# Mutational exploration of an antibody Fv against the bacterial ribosomal protein uL22

The target is the large ribosomal subunit protein uL22 from Bacteria, and the binder is an antibody Fv made of a heavy chain (HC) and a light chain (LC).

Target sequence: MEARAYLRNARIAPRKVQIVLDLIRNKPVDIALATLELTPKAASPMVAKLLKSAMANAENNHNMNKDDLYVSECFVCPGPIMKRVMPRAQGRAFRILKRTSHITLVVKEKE

Starting design: VH: EVQLVESGGGLVKPGGSLKLSCAASGFTDDDPRMSWVRQTPEKRLELVAHIREKRGRIYYPDTVKGRFTISRDNAKNTLYLQMSSLKSEDTAMYYCTRDMEFYRVPEYWGQGTTLTVSS VL: DIVMTQSHKFMSTSVGDRVSITCKASQDIMYGLAWYQQRPGQSPKLLIYSARLRHTGVPDRFTGSGSGTDFTFTISSVQAEDLAVYYCQQFYTRKYTFGGGTKLEIK

In silico complex, binder last:
Amino acid sequence: MEARAYLRNARIAPRKVQIVLDLIRNKPVDIALATLELTPKAASPMVAKLLKSAMANAENNHNMNKDDLYVSECFVCPGPIMKRVMPRAQGRAFRILKRTSHITLVVKEKE
Amino acid sequence: EVQLVESGGGLVKPGGSLKLSCAASGFTDDDPRMSWVRQTPEKRLELVAHIREKRGRIYYPDTVKGRFTISRDNAKNTLYLQMSSLKSEDTAMYYCTRDMEFYRVPEYWGQGTTLTVSS
Amino acid sequence: DIVMTQSHKFMSTSVGDRVSITCKASQDIMYGLAWYQQRPGQSPKLLIYSARLRHTGVPDRFTGSGSGTDFTFTISSVQAEDLAVYYCQQFYTRKYTFGGGTKLEIK
């Protein structure tokens, strides 16, 4: 039995998310939350919020026990690339590419 | 506002039985993780049992497994600890606790009730 | 079991001083640590969780630090009401365990 949470079109590059996900893979959910709250990375707050959503889904929709949950899978896929125009001197502009991410967390009860 | 009140402590002979109660009030969360934590005469704190009300999820450390039973009456909002085969090592102040929502960390503590096991 | 060791059973200090209490885990527990205050005649009160995060309503003078196996609890400017026994607790496993306590005496 497993529960999932998804965050699509997160405004953060996939590599920045992957670094944070590697810290919590296979950890008990409360240790994972502690790690995220204390990790000063841009992705940490959004991954922590997503983990809380996965825990709530596990409890409310799958009747799982939050006491026994661990992060069984966590991954990021590239989302759409957002093109932003930045003004330059003399009225010229150029494009900046802003990457987005699709983030998935999966939690399971540990035996 | 938020209150946990333990009762049922007393003096019991070795091998005896006793049931502790914890009345809970003032909580808005409908599925808290609750525990019994004891403080020995040497002032050591030890987890005795915890329960998650929904689905009756229960944990016991080996020191009390098979001898102690934690339970909850949802209608009365009361936590229980049924203790049997009591030993002198079980002498302690027993606290009823409620954990933080996302952490196995006792957030709220009652005032405690004392169990003494002696012959 | 994960053994939590507080090497000092007693510490003496004065109002206004900075004091630090240590706690050592028998294995790596990452940030899975909490700190409690137990005043005389009272039950324990949660001060710090996740090694470094203050619980709601806890004054700024109480801070936690460390990770892994070595943890420190600091009171930046001791008040008279800080007379208490301080306990650390690991929550890395379901069988959470407590340190033996450090009694802070004022003056």

Numbering runs sequentially along each chain as shown. Binder residues carry the prefix HC or LC; residues without a prefix belong to uL22.

## The site and the starting interface

The binding site combines two helical stretches (D30 to L38 and K52 to N60) with the loop residues K27, P28 and N63 to D68. It mixes a greasy surface (I31, L33, A34, L38, M55) with acidic residues (D30, E37, E59, D67, D68). In the starting design, HC F102 and HC Y103 from CDR-H3 cover the greasy part, the light chain extends that cover over I31 and L38, and arginines from both chains face the acids.

All structures are computer models, and every effect on binding is a prediction from them, not a measurement. Each candidate is compared with the working design, which changes only when a candidate outranks it.

## HC R52W, HC R55M and LC R52L

Two mutations fall in CDR-H2. HC R52 forms a salt bridge with E59, although it also lies near the like-charged K66, and HC R55 packs against N63. The third is in CDR-L2, where LC R52 rests on L38. All three replace arginine with an uncharged residue.

The candidate is far inferior by the score, and the working design stays. The model offers no reliable placement for the new side chains. Losing the positive charge opposite E59 is a plausible contributor, but the three changes cannot be separated.

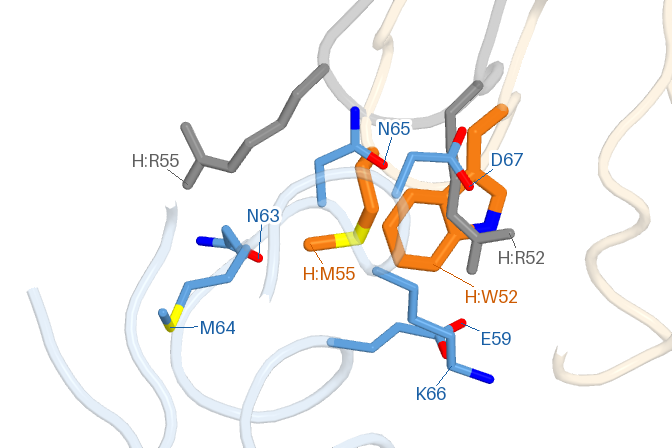
Close-up of HC R52W and HC R55M near E59, N63 to K66 and D67, with the old side chains in gray, the new ones in orange and the target's residues in blue. These views use one predicted model apiece and draw its polar contacts as dashes; the description keeps to bonds found in a majority of the models.

## LC I29V, LC Y92G and LC R94P

LC I29, in CDR-L1, makes only marginal contact with I31. In CDR-L3, LC Y92 packs on I31 and LC R94 forms a salt bridge with D68.

This candidate ranks level with the working design, which is kept. LC V29 and LC G92 make only slight contact with I31, and LC P94 has no lasting contact. Meanwhile HC R57 exchanges its salt bridge with E109 for one with D68, which may offset the charge lost at LC R94.

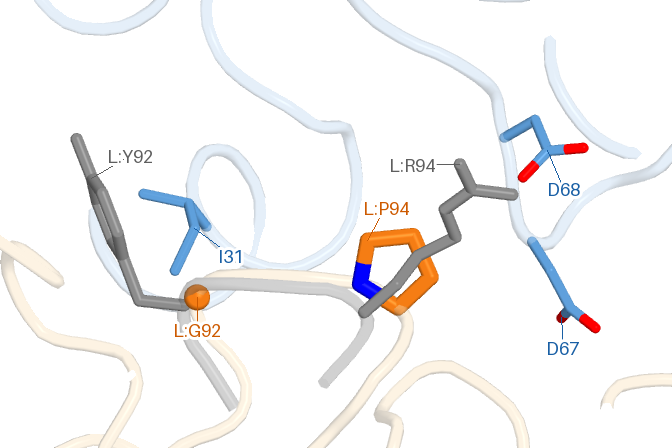
Close-up of LC Y92G and LC R94P beside I31, D67 and D68.

## LC Y31F, LC Y49W and LC L53I

LC Y31 in CDR-L1 packs on L38. LC Y49, a framework residue, hardly meets E37, while LC L53 in CDR-L2 packs on both E37 and L38.

Predicted affinity is essentially unchanged, so the working design stands. LC F31 and LC I53 still cover L38, and LC W49 now packs on E37. The hydrogen bond from HC Y103 to E37 disappears, as does the packing of LC S50 on A34. The replacements are similar in character to the originals, which probably explains the small effect.

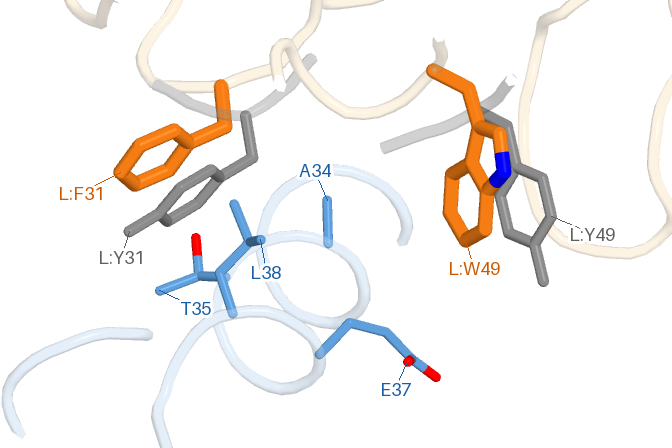
Close-up of LC Y31F and LC Y49W around A34, T35, E37 and L38.

## HC R52K, HC R57I and LC S50N

HC R52 bridges to E59. Its CDR-H2 neighbor HC R57 packs on N65, forms a salt bridge with E109, and uses its side chain to hydrogen-bond the backbone of N63. LC S50, in CDR-L2, packs on A34.

The candidate is computed to be neither more nor less favorable, and nothing is carried forward. HC K52 keeps the salt bridge with E59, as expected when one positive charge replaces another. HC I57 retains only the packing on N65, while LC N50 adds a hydrogen bond to E37.

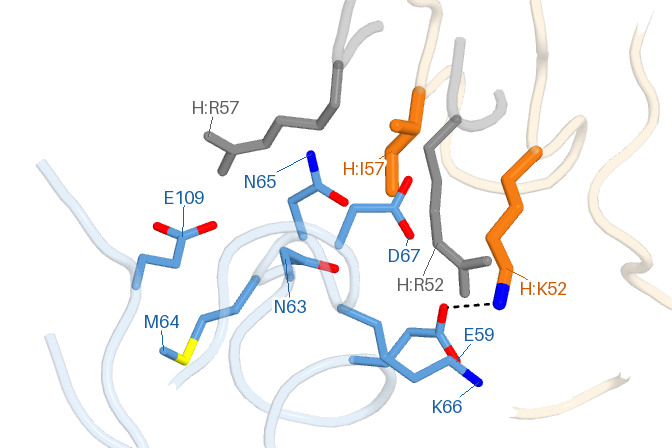
Close-up of HC R52K and HC R57I near E59, N63 to D67 and E109.

## HC F102G, HC R104Q and LC Y92F

HC F102, in CDR-H3, packs on L33, K52 and M55. Nearby, HC R104 forms a salt bridge with D30 and hydrogen-bonds the backbone of D67. LC Y92 packs on I31.

The candidate is a far poorer predicted binder, and the working design is retained. No dependable pose emerges. Glycine has no side chain to cover L33 and M55, and glutamine has no charge to pair with D30; either loss could matter.

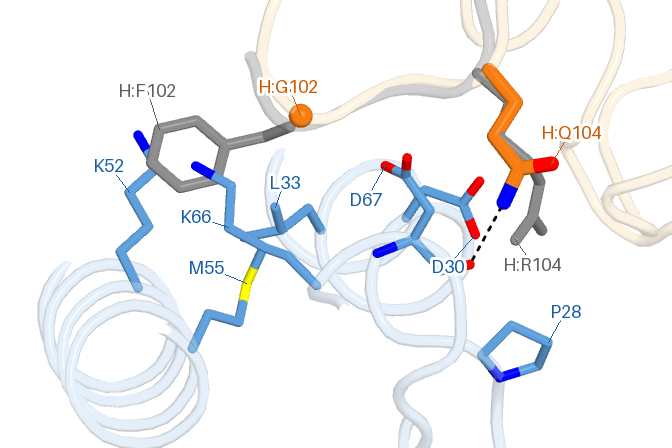
Close-up of HC F102G and HC R104Q near P28, D30, L33, K52, M55, K66 and D67.

## LC Y31D, LC S50N and LC L53D

These light-chain positions form one patch: LC Y31 packs on L38, LC S50 on A34, and LC L53 on E37 and L38. Two of the mutations introduce acids.

The change is expected to reduce affinity greatly, so the working design remains. The variant's placement is unreliable. Negative charges beside E37 and the greasy L38 are a likely problem, though the blame cannot be divided.

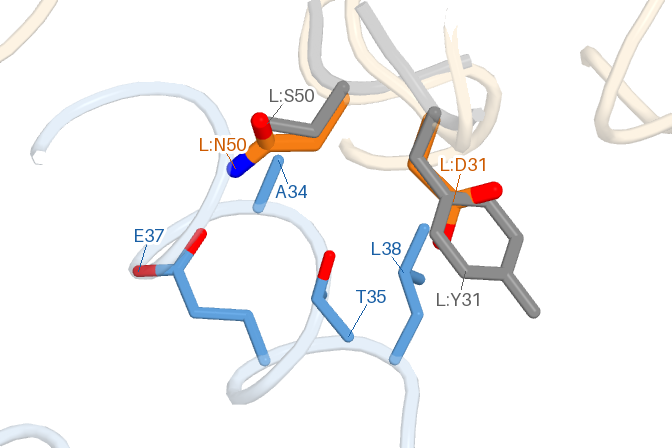
Close-up of LC Y31D and LC S50N, with the variant laid onto the earlier design's pose, near A34, T35, E37 and L38.

## HC Y103N and LC L53H

HC Y103 sits in CDR-H3, packing on D30, L33 and A34 and hydrogen-bonding E37. LC L53 packs on E37 and L38.

By the score this candidate is far inferior, and it is set aside. The model no longer settles on a convincing interface. Asparagine is smaller and more polar than tyrosine, so it probably covers L33 and A34 poorly; the share due to LC H53 is unknown.

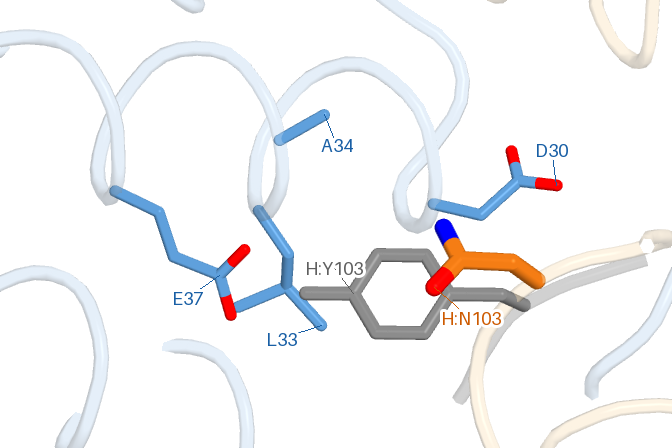
Close-up of HC Y103N near D30, L33, A34 and E37.

## HC R57Y, HC Y103R and LC M30Y

HC R57 again contributes its contacts with N63, N65 and E109, and HC Y103 its packing and its hydrogen bond to E37. LC M30, in CDR-L1, packs on K27 and I31.

The result is a predicted tie, and the working design does not change. HC Y57 keeps the packing on N65, LC Y30 keeps both of its contacts, and HC R103 gives up its packing for a salt bridge with E37. That new charge pair may compensate for the lost greasy contact.

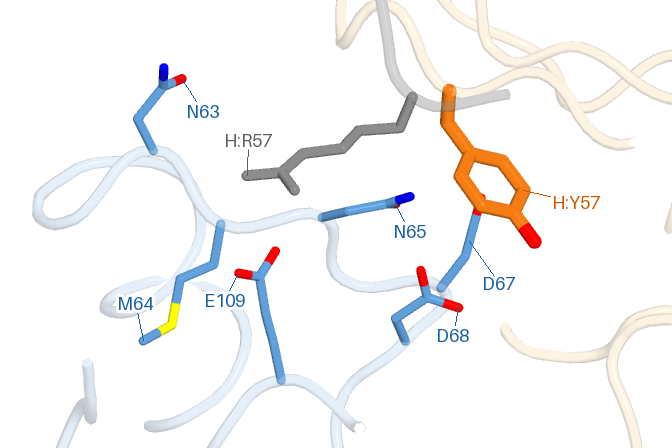
Close-up of HC R57Y near N63 to N65, D67, D68 and E109.

## HC R52Y and LC R52F

Both arginines numbered 52 become aromatic. The heavy-chain one bridges to E59 near K66; the light-chain one packs on L38.

The candidate ranks far lower, leaving the working design in place. Neither aromatic is placed with confidence. Tyrosine cannot replace the salt bridge with E59, whereas lysine, tolerated earlier, can. The light-chain change may also contribute.

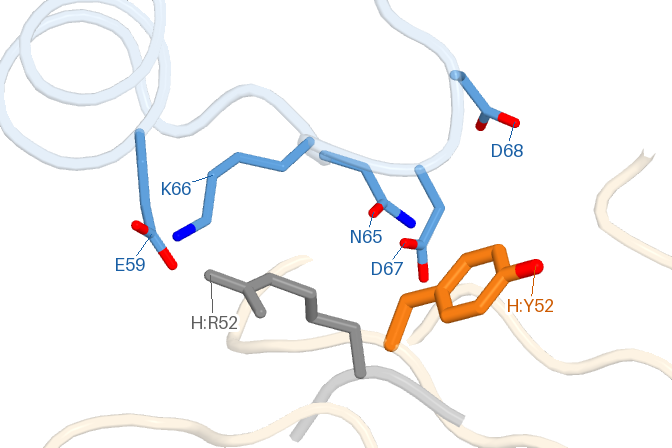
Close-up of HC R52Y near E59, N65, K66, D67 and D68.

## HC F102S, HC R104Y and LC S50Y

HC F102 covers L33, K52 and M55, HC R104 pairs with D30 and reaches the backbone of D67, and LC S50 packs on A34.

This combination is computed to be strongly unfavorable, and the working design stays. Again no trustworthy pose results. Serine is small and polar where an aromatic ring had covered greasy residues, and tyrosine lacks arginine's charge.

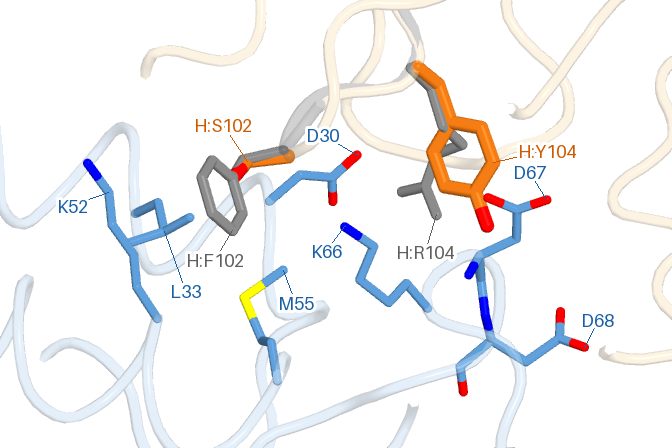
Close-up of HC F102S and HC R104Y, with the variant laid onto the earlier design's pose, near D30, L33, K52, M55 and K66 to D68.

## HC R57H and HC Y103F

HC R57 touches N63, N65 and E109 from CDR-H2. HC Y103 packs on D30, L33 and A34 and hydrogen-bonds E37.

The candidate is a better predicted binder and becomes the working design, carrying both mutations. HC H57 packs on N65 and hydrogen-bonds it. HC F103 keeps the packing but loses the bond to E37, and HC R55 gains a salt bridge with E59. Phenylalanine's less polar ring may suit L33 and A34, but the gain belongs to the pair.

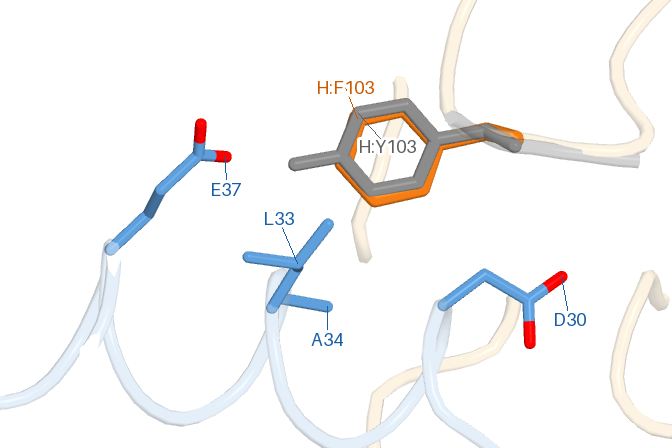
Close-up of HC Y103F near D30, L33, A34 and E37.

## HC H57M, HC F102V and HC F103K

In the updated working design, HC H57 contacts N65, HC F102 packs on L33, K52 and M55, and HC F103 on D30, L33 and A34.

Affinity is expected to fall sharply, and the mutations are dropped. The modelled interface is not dependable. Valine is smaller than phenylalanine and probably covers less of L33 and M55. The role of HC K103 is less clear, since arginine was tolerated there.

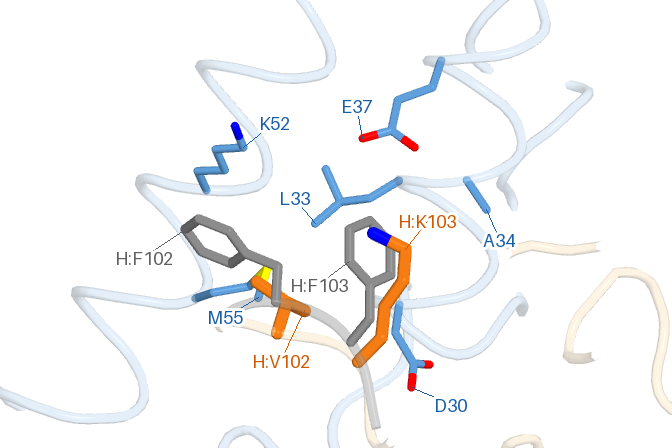
Close-up of HC F102V and HC F103K near D30, L33, A34, E37, K52 and M55.

## HC F102Y, LC M30V and LC Y96V

HC F102 has the contacts just described. LC M30 packs on K27 and I31, while LC Y96, in CDR-L3, has no steady contact with the target.

The candidate is superior by the score, and all three mutations are carried forward. HC Y102 keeps every contact of the phenylalanine, LC V30 keeps I31, and LC V96 remains without steady contact. HC R33 stops packing on D67 and HC R55 loses its salt bridge with E59, so the contacts do not explain the improvement.

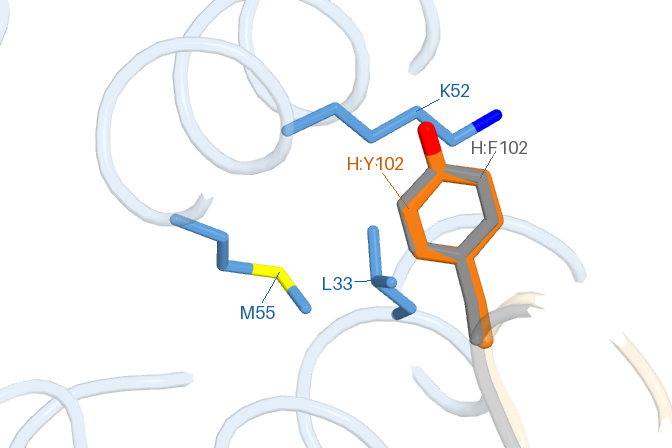
Close-up of HC F102Y near L33, K52 and M55.

## HC F103W, LC Y31R and LC F91L

HC F103 packs on D30, L33 and A34. LC Y31 now packs on T35 as well as L38, and LC F91, in CDR-L3, packs on D30 and I31.

The candidate ranks far lower, and the working design is unchanged. Its pose is not reliable. Tryptophan may be too large for the space phenylalanine fills, but the two light-chain changes also remove aromatic rings, and any of the three could be responsible.

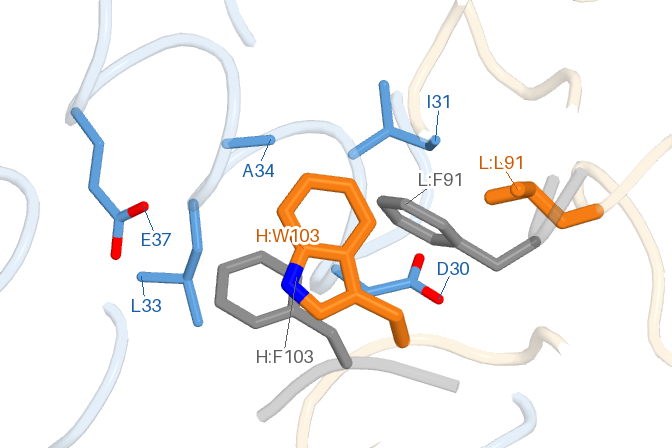
Close-up of HC F103W and LC F91L near D30, I31, L33, A34 and E37.

## HC K54V, HC D99R and LC L53K

HC K54 in CDR-H2 and HC D99 in CDR-H3 have no steady target contact. LC L53 packs on E37 and L38.

The mutations are together computed to be far more favorable, and all three enter the working design. HC R99 forms a salt bridge with D67, and LC K53 forms one with E37 while still packing on L38. HC V54 still lacks a steady contact. Two new positive charges facing acids are the likeliest reason, though their shares are unresolved.

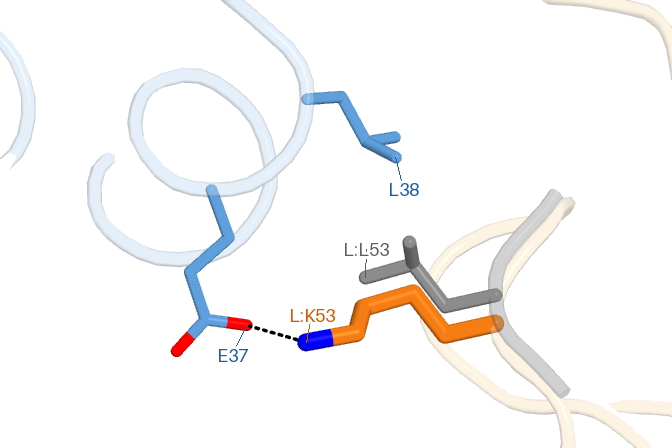
Close-up of LC L53K near E37 and L38.

## HC R55T, HC F103H and LC Y92F

HC R55 packs on E59, hydrogen-bonds N60 and makes a backbone hydrogen bond to N63. HC F103 has its usual packing, and LC Y92 rests on P28 and I31.

This candidate is a far poorer predicted binder, so the working design stands. HC T55 barely reaches N63, and LC K53 loses its salt bridge with E37. HC H103 keeps the packing and adds hydrogen bonds to E37 and the backbone of D30, while LC F92 keeps its contacts. The shorter, uncharged threonine is one likely cause, but the trial does not isolate it.

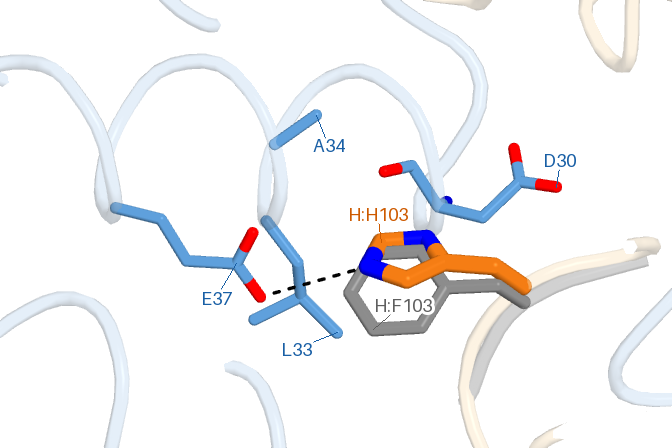
Close-up of HC F103H near D30, L33, A34 and E37.

## The final design

The best design combines HC K54V, HC R57H, HC D99R, HC F102Y and HC Y103F with LC M30V, LC L53K and LC Y96V. It is a far better predicted binder than the start, with a confidently modelled interface.

Final design: VH: EVQLVESGGGLVKPGGSLKLSCAASGFTDDDPRMSWVRQTPEKRLELVAHIREVRGHIYYPDTVKGRFTISRDNAKNTLYLQMSSLKSEDTAMYYCTRRMEYFRVPEYWGQGTTLTVSS VL: DIVMTQSHKFMSTSVGDRVSITCKASQDIVYGLAWYQQRPGQSPKLLIYSARKRHTGVPDRFTGSGSGTDFTFTISSVQAEDLAVYYCQQFYTRKVTFGGGTKLEIK

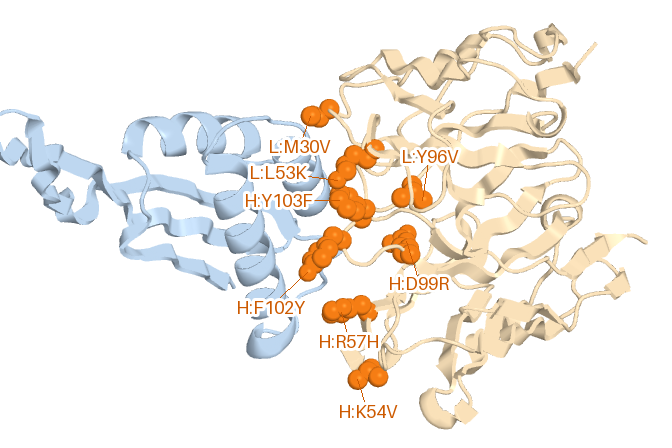
The whole final complex, with the target in pale blue, the binder in pale orange and the side chains that differ from the start as orange spheres.

## What this target wants from a binder

The predictions favor an aromatic core in CDR-H3. At HC 102, phenylalanine and tyrosine serve over L33, K52 and M55, while glycine, serine and valine appear only in candidates that rank far lower. At HC 103, phenylalanine is the best supported choice over L33 and A34. Arginine is tolerated, but asparagine, lysine, tryptophan and histidine all occur in low-ranking combinations.

Around this core, the predictions favor positive charge facing the acids. HC 52 should be arginine or lysine opposite E59; its aromatic replacements score poorly, though always alongside a change at LC R52. HC R99 facing D67 and LC K53 facing E37 arrive together in the largest gain, whereas aspartate at LC 53 belongs to a much poorer candidate. Keeping HC R55 and HC R104 is prudent, since every candidate that replaces either one ranks far lower, always with other changes present.

On the light chain, an aromatic at LC 31 suits L38, while aspartate and arginine there occur only in poor combinations. Other positions are more forgiving: HC 57 accepts several residues, and LC Y92 and LC R94 can be lost together without a predicted penalty. The main things to avoid are small or polar replacements in the aromatic core, acids near E37, and the loss of positive charge opposite E59.